# A minibinder against a peptidase C39-like domain

The surface this binder covers is built from helices and neighbouring loops of a peptidase C39-like domain-containing protein from Desulfovibrionaceae. It mixes aromatic and aliphatic patches with polar and charged side chains. All structures described here, and all gains, losses and neutral effects, are computational estimates rather than measurements.

Target sequence: MQPFYQGKIDNFCAMYAVLNALQVLFNLGPLQARRIFNRTLSAQAADPEEFSRILEHRTDYTALVDFMLDDVRRHEFPALQVRAPFDANAGSEEVWETLRSCARPPMPLVSVFRFLRIAPPSEKPYVDHWTVGHYMDMEGLHFLDCSLEAGALYCLPYAKLTDAWRPLSREYVVIPPESVRILSHARSFGLPL

Starting binder, 88 residues: GLEDIVDRLYDAIKKEADDADDEDVKEINSAIKKAKNSAKNAEDAPVFGPAFFDDDDDDDDPFSAFLKQLKKLFKLYRKLKRRRRRRR

A model of the two together, with the target as the first chain:
């Protein structure tokens, strides 16, 4: 499956992550994805202060993700179910287990989340990005990622994942637990639950 | 469509530009025209296909070009908003 790519403008990675998750879950096509993207942009443009924060990387993209997921549930995919299982205090081990359970066939689940890449000795992330947890194998969690940038992360090994308060000595990844959204399709493999 | 996005931003700009001088009005009109033209060019362009990257050409795809025009238009909005606050 080929992701919807964001191109040269990276301010909307969270929106592309939602569209790519919908591609996995509902086989969303490019024309429908364009309509959803444009509708979301139009809604954000109604509030120029919020649109400014998006264009300056100064907004809570989690709220944009939630708006977009609610909007598509109302318009295109009424079978879409969304969970936000964690607050900010959840540990990376619990997050990993949840993402792992979502990535197992034949589960009709997909995850959308924010991740930060930190390269010691700097404590400032050099990547702050939104992506899709697609599938898991022996190498780690594979992303369906909208970025074609050099240095993009397409597979996360467990050993690189840690909590924000537990930095590692080598390059590591943090997933803010409150960013995690688990998407499901009510009618698929849930019969009989 | 995409032109509707430009129209909504123009409405917001008009609210912040009630005391704009002639230079700012000219700048606003030029930015709106450029943004609407880029919206037309991007309306039917592929938004999500792979980009071609085998050379060092700086040309943007039509959708990226549209988003750059939106960023320019919003920079103008912020400039006008800061100017209005200073006068108060």
């Amino acid at each position: 499956m080929q992701p919807f790519y964001q191109g040269k403008i990276d301010n909307f990675c969270a929106m592309y992550a939602v569209l790519n998750a919908l591609q996995v879950l509902f086989n969303l096509g490019p024309l429908q994805a364009r309509r959803i993207f444009n509708r979301t942009l139009s809604a954000q443009a109604a509030d120029p202060e919020e649109f400014s924060r998006i264009l300056e990387h100064r907004t809570d993209y989690t709220a944009l993700v939630d708006f977009m997921l609610d909007d598509v549930r109302r318009h295109e995919f009424p079978a879409l179910q969304v969970r936000a299982p964690f607050d900010a205090n959840a540990g990376s081990e619990e997050v990993w287990e949840t993402l792992r359970s979502c990535a197992r066939p034949p589960m009709p689940l997909v995850s959308v989340f924010r991740f930060l890449r930190i390269a010691p000795p700097s404590e400032k992330p050099y990547v702050d990005h939104w992506t899709v947890g697609h599938y898991m194998d022996m190498e780690g969690l594979h992303f369906l990622d909208c970025s074609l940038e050099a240095g993009a992360l397409y597979c996360l090994p467990y050993a690189k994942l840690t909590d924000a308060w537990r930095p590692l000595s080598r390059e590591y990844v943090v997933i803010p637990p409150e960013s995690v959204r688990i998407l499901s399709h009510a009618r698929s493999f849930g019969l009989p639950l | 469509g995409l032109e509707d996005i430009v129209d909504r931003l123009y409405d917001a700009i008009k609210k912040e530009a009630d005391d704009a001088d002639d230079e700012d009005v000219k700048e606003i009109n030029s930015a709106i025209k450029k943004a609407k033209n880029s919206a037309k060019n991007a309306e039917d362009a592929p938004v999500f296909g792979p980009a071609f990257f085998d050379d060092d050409d700086d040309d943007d795809d039509p959708f990226s070009a549209f988003l750059k025009q939106l960023k320019k238009l919003f920079k103008l909005y912020r400039k006008l908003k800061r100017r209005r606050r200073r006068r108060r």

At the start, the binder's helix 1 runs over target Leu41, Ser42, Ala45 and Phe51. Its long loop places Phe48 in a pocket lined by target Phe4, Tyr16, Leu19, Ala33, Arg34 and Phe37, while helix 3 reaches from target Ile9 and Phe12 to Glu49 and Leu55. Each trial is made on, and compared with, the incumbent, the best design so far.

## Trial 1: G49Y/F74Q/R78L

G49Y/F74Q/R78L is predicted to be neutral, so the starting design remains the incumbent. In helix 3, Gln74 keeps the phenylalanine's contact with target Ser52 and trades Pro48 for Leu55. Leu78 removes a positive charge near target Arg58 but only grazes the surface, and loop residue Tyr49 finds no lasting partner.

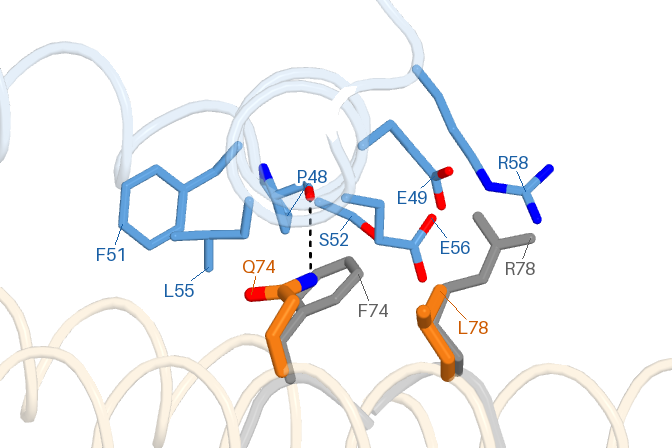
F74Q and R78L near target Pro48, Ser52, Leu55 and Arg58, with old side chains in gray, new ones in orange and target residues in blue. Here and below, any dashes link polar atoms that lie close in one sampled model; the text counts only contacts that most of the models share.

## Trial 2: E43R/D58G/Y77K

E43R/D58G/Y77K is expected to reduce affinity and is dropped. Binder Tyr77 lay against target Pro48 and hydrogen-bonded to Glu49, whereas Lys77 merely brushes Ser52. The salt bridge from binder Lys81 to Glu49 also disappears. These losses are a plausible cause, since positions 43 and 58 had only marginal contacts, but the changes are not separated.

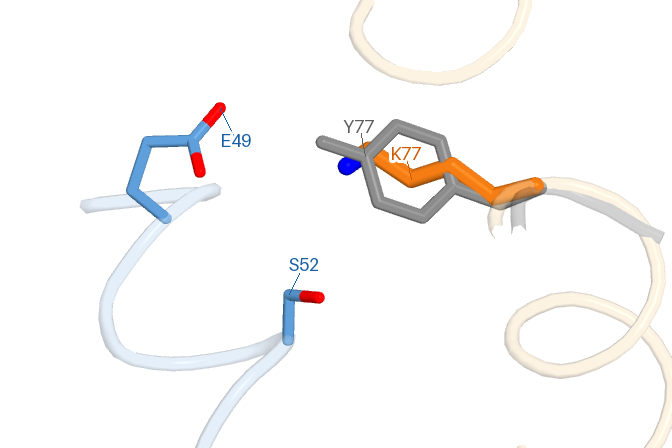
Y77K beside target Glu49 and Ser52, with the old binder superimposed on the new pose.

## Trial 3: D57Y/F74H/R78S

With D57Y/F74H/R78S the modelled interaction is about as strong as before, and the incumbent stays. His74 hydrogen-bonds to target Ser52 and Glu56 and touches Leu55, which binder Lys71 releases. Ser78 hardly reaches the target, and Tyr57 has no consistent contact. As in trial 1, position 74 seems to tolerate a polar side chain, at least when Arg78 is also replaced.

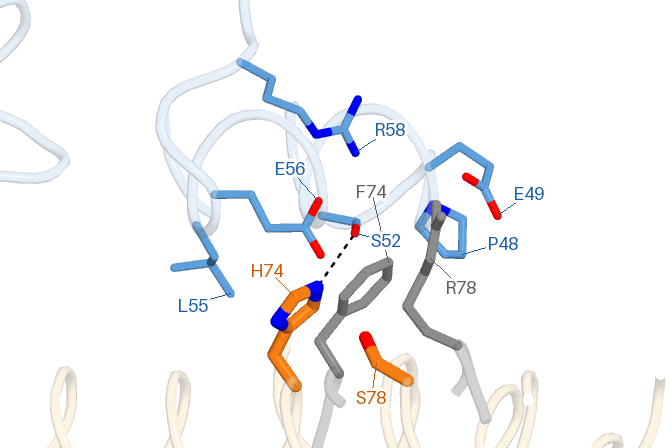
F74H and R78S near target Ser52, Leu55, Glu56 and Arg58.

## Trial 4: I5Y/F48L/F53V

The predicted effect of I5Y/F48L/F53V is negative, and none of the changes is kept. Binder Ile5 sat against target Leu41 and Ser42, Phe48 filled the pocket, and Phe53 touched target Leu148. The variant cannot be placed reliably on the target, so its contacts offer no way to apportion the loss.

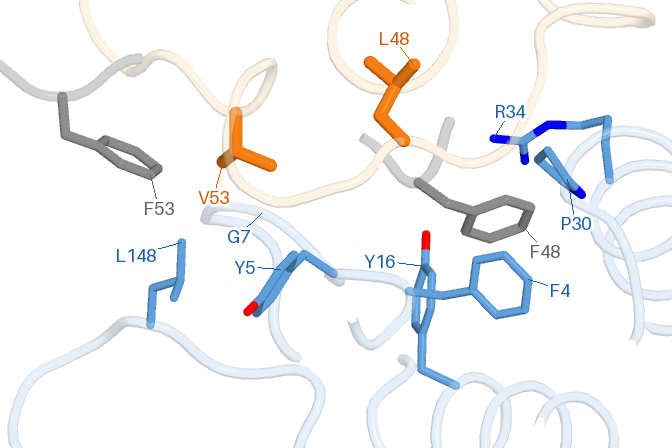
F48L and F53V with target Phe4, Tyr5, Tyr16, Arg34 and Leu148.

## Trial 5: P46L

P46L leaves predicted affinity essentially unchanged and is not adopted. The loop proline only skimmed target Arg34, while leucine rests against Arg34 and Phe37. Binder Phe63 and Ser64 also gain contacts, but binder Ala45 loses its backbone hydrogen bond to Arg34 and Leu2 leaves target Asn38. The gains and losses may cancel.

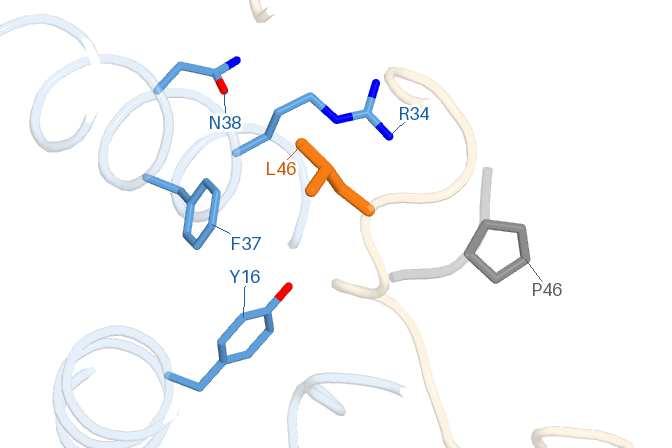
P46L near target Arg34 and Phe37, with the old binder overlaid on the new pose.

## Trial 6: L9F

L9F is expected to enhance affinity and gives a new incumbent. In helix 1, leucine contacted target Ala45 and Phe51; phenylalanine contacts Pro48 and Phe51. A flat ring plausibly fits well against this proline and aromatic pair. Other contacts move too: binder Gly1 takes over from Arg8 in hydrogen-bonding to target Ser42, Phe74 reaches target Glu56, and Arg78 is no longer close to target Arg58.

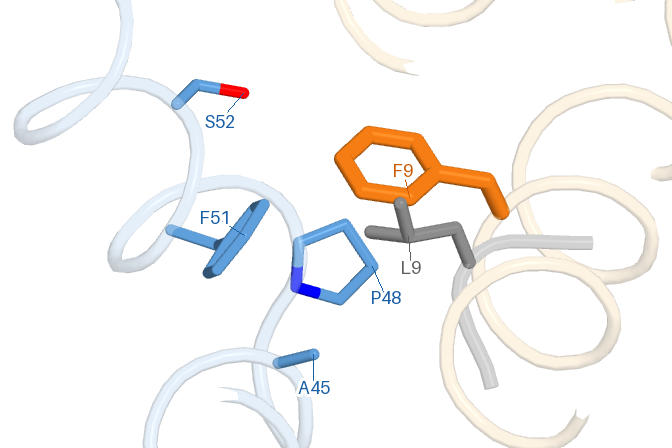
L9F among target Ala45, Pro48, Phe51 and Ser52.

## Trial 7: F48G

The modelled interaction gets stronger with F48G, which is carried forward. Although binder Phe48 filled the pocket at the start, in the L9F incumbent it only grazes target Phe4 and Tyr5. Glycine is similarly peripheral, so its own contacts do little to explain the gain.

Its flexibility may help the loop settle. In the new incumbent, binder Val47 occupies the pocket against target Phe4, Tyr16, Ala33 and Arg34 and makes a backbone hydrogen bond with Pro30.

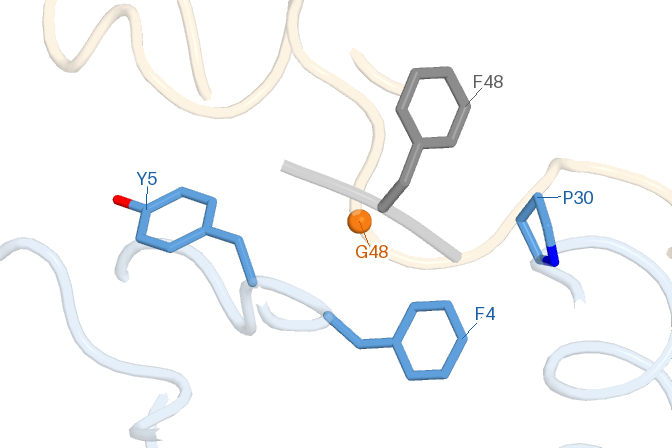
F48G beside target Phe4, Tyr5 and Pro30.

## Trial 8: F53Y

F53Y is predicted to be neutral and is set aside. The loop phenylalanine lies against target Tyr5 and Leu148, while tyrosine holds no persistent contact. That this costs so little suggests the patch is a minor part of the interface.

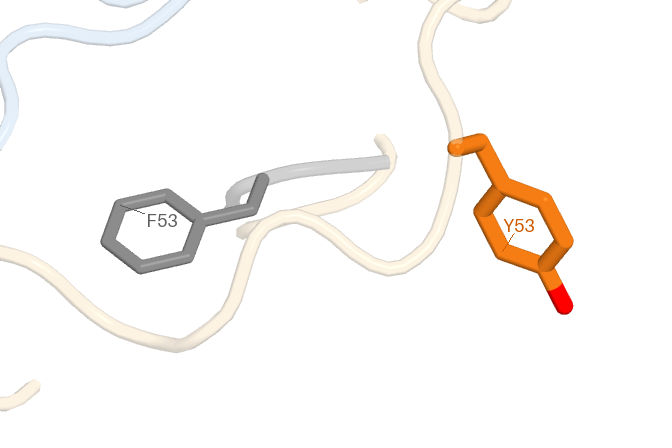
F53Y with the old binder superimposed on the new pose and no target residue near enough to be shown.

## Trial 9: E43Q/V47W/S64W

E43Q/V47W/S64W is predicted to be strongly deleterious, and the incumbent stands. Trp47 extends valine's pocket contacts to target Leu19 and Phe37, but the backbone bond with Pro30 is lost, and binder Pro46 leaves target Pro30 and Leu31. The backbone hydrogen bond of binder position 43 switches from target Asn38 to Arg34, and Trp64 leans on target Ile9. The bulky Trp47 may push the loop out of place, though any of the changes could contribute.

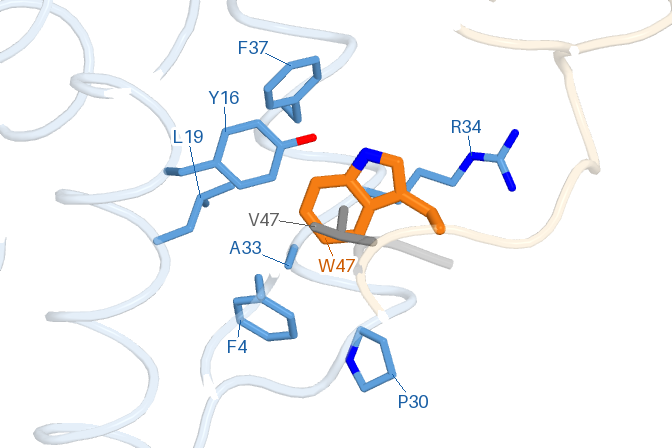
V47W with target Phe4, Tyr16, Leu19, Pro30, Arg34 and Phe37.

## Trial 10: D55E

D55E has no appreciable predicted effect and is not retained. Binder Asp55 hydrogen-bonds through its backbone to target Lys8, whereas the longer glutamate makes no stable contact. This loop bond appears dispensable.

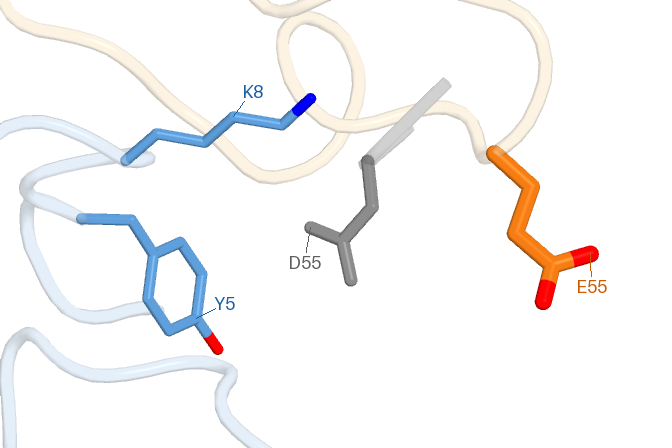
D55E near target Tyr5 and Lys8.

## Trial 11: F9Y/F53K/L67T

Predicted affinity holds level with F9Y/F53K/L67T, so the incumbent is unchanged. Tyr9 keeps the ring against target Pro48 and Phe51 and adds hydrogen bonds to Ser52 and the Pro48 backbone. In helix 3, the smaller Thr67 preserves leucine's contacts with target Ile9 and Phe12. Lys53 gives up target Tyr5 and Leu148. Each change may be tolerated, or small effects may offset one another.

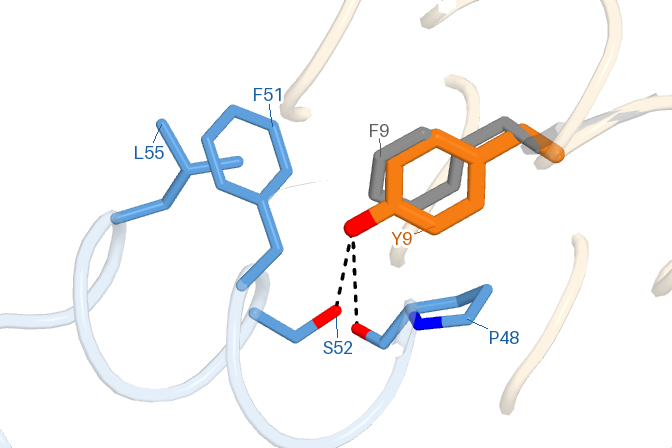
F9Y beside target Pro48, Phe51, Ser52 and Leu55.

## Trial 12: V47S

With V47S the modelled interaction gets much weaker, and valine is kept. Serine maintains neither the pocket contacts nor the backbone bond with target Pro30. The binder repositions, making new loop contacts but losing hydrogen bonds to target Arg34, Asn38 and Ser42. A small polar side chain probably cannot hold this largely nonpolar pocket, which marks Val47 as a likely anchor.

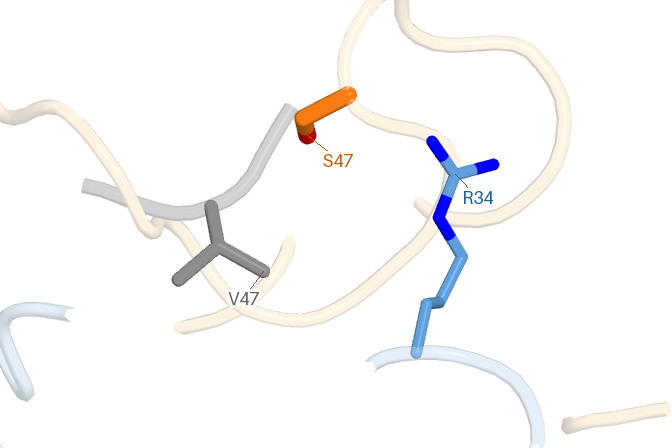
V47S near target Arg34, with the old binder overlaid on the new pose.

## Trial 13: I5V/R8H/S64D

I5V/R8H/S64D is predicted to be beneficial, and all three changes enter the incumbent. Val5 keeps isoleucine's contacts with target Leu41, Ser42 and Ala45 and adds Phe51. His8 stays against target Ala45 and Ala46, without arginine's hydrogen bond to the Ala46 backbone. Binder Asp4 replaces Gly1 as the partner of target Ser42.

In helix 3, Ser64 only brushed target Ile9, but Asp64 contacts Gly7 and hydrogen-bonds to the Lys8 backbone. Either helix could be the source of the gain.

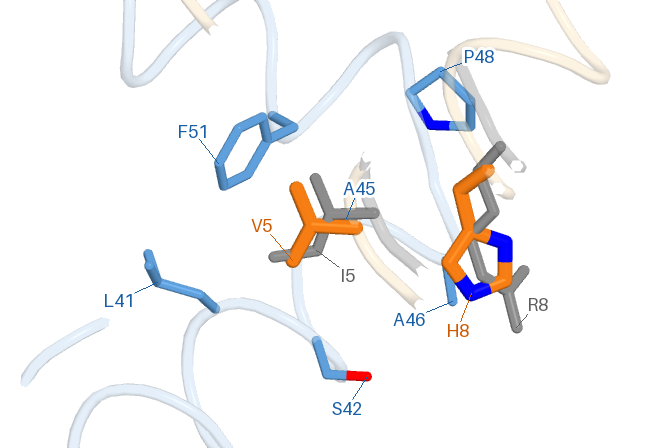
I5V and R8H against target Leu41, Ser42, Ala45, Ala46 and Phe51.

## Trial 14: V47I

The predicted effect of V47I is neutral, and valine stays. Isoleucine preserves the pocket contacts and the backbone bond with target Pro30, and also reaches Phe37. The pocket seems to accept either branched hydrophobic side chain without rewarding the extra carbon.

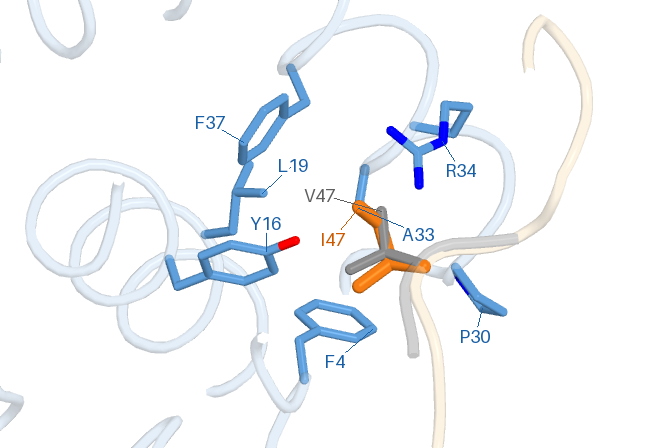
V47I among target Phe4, Tyr16, Pro30, Ala33, Arg34 and Phe37.

## Trial 15: G49T

G49T neither strengthens nor weakens the modelled interaction appreciably, and is left out. The loop glycine skims target Tyr5, and threonine finds no regular partner. As with tyrosine in trial 1, a side chain here adds no lasting contact.

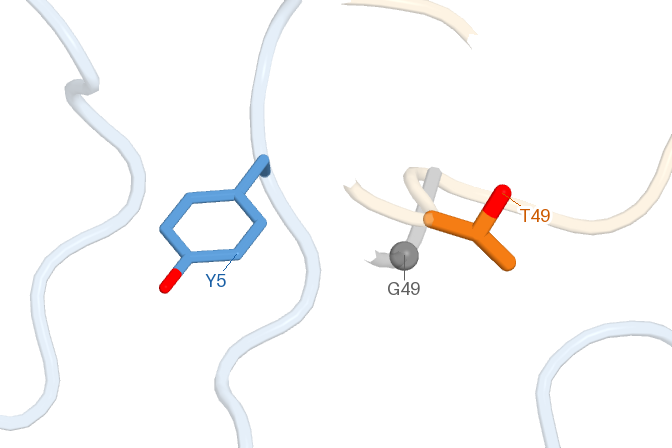
G49T near target Tyr5.

## Trial 16: E43L

E43L is expected to reduce affinity and is discarded. This helix 2 position keeps its backbone hydrogen bond to target Asn38, so its direct contact does not explain the loss. Elsewhere, binder Asp4 loses its bond to target Ser42, while Lys68 gains contact with target Ile9.

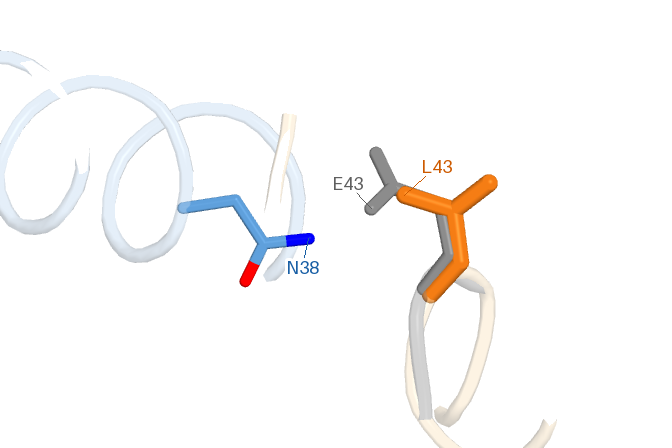
E43L beside target Asn38.

## Trial 17: E43F

The predicted effect of E43F is strongly negative, and glutamate remains. Phenylalanine loses the backbone bond to target Asn38 and only grazes that residue and Arg34. Binder Asp4 again releases target Ser42, and binder Pro50 leaves target Gln2. Every replacement tried at position 43 removes a negative charge near target Arg34, which may matter, although no salt bridge is seen there.

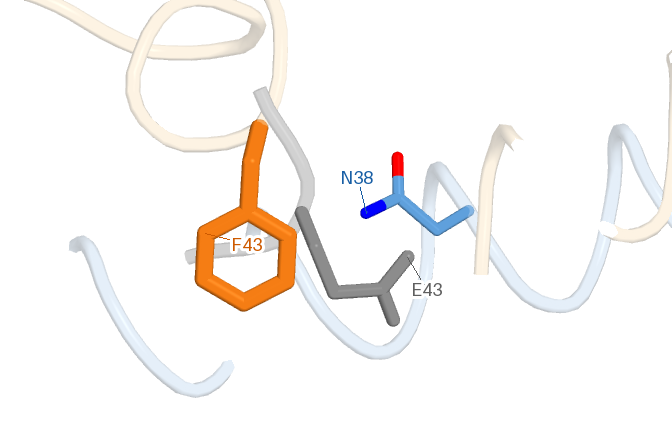
E43F beside target Asn38.

## The final design

The best design is the incumbent from trial 13, carrying I5V/R8H/L9F/F48G/S64D. Its modelled interaction is much stronger than that of the starting design, and the interface is predicted with confidence.

Final sequence: GLEDVVDHFYDAIKKEADDADDEDVKEINSAIKKAKNSAKNAEDAPVGGPAFFDDDDDDDDPFDAFLKQLKKLFKLYRKLKRRRRRRR

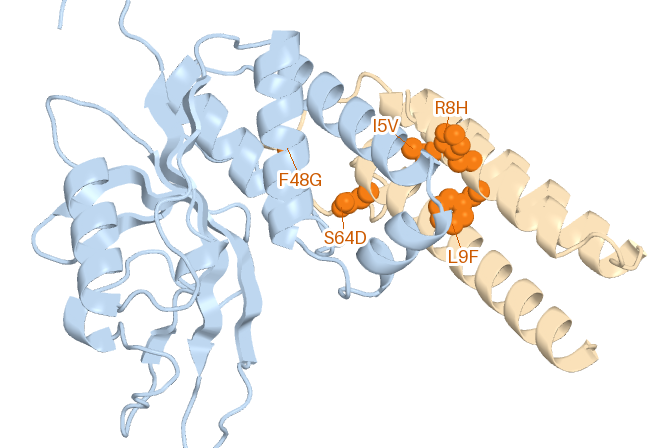
The whole final complex, with the target in pale blue, the binder in pale orange and side chains that differ from the start as orange spheres.

## What this target wants from a binder

The predictions favor a medium-sized, branched hydrophobic residue, valine or isoleucine, at binder position 47, in the pocket formed by target Phe4, Tyr16, Ala33 and Arg34. Backbone hydrogen bonds secure the surrounding segment, from binder Glu43, Ala45, Val47 and Gly48 to target Asn38, Arg34, Pro30 and Tyr5, respectively. Glycine is preferred to phenylalanine at 48, at least with Phe9 present.

On helix 1, they favor an aromatic ring at position 9 against target Phe51. Val5 and His8 beside target Ala45, and Asp64 on helix 3 beside the target Lys8 backbone, are supported only as a group. Helix 3 also covers nonpolar target surface with Phe63, Leu67 and Leu70, and engages target Glu49 through Tyr77 and Lys81, although none of these is tested alone. Binder positions 49, 53 and 55 appear permissive, as do 74 and 78 when changed together.

The predictions argue against serine at 47 and against leucine or phenylalanine in place of Glu43. Tryptophan at 47 and lysine at 77 are also suspect, but appear only alongside other changes. Extra contacts alone are a poor guide, since several variants add them without any predicted gain in affinity.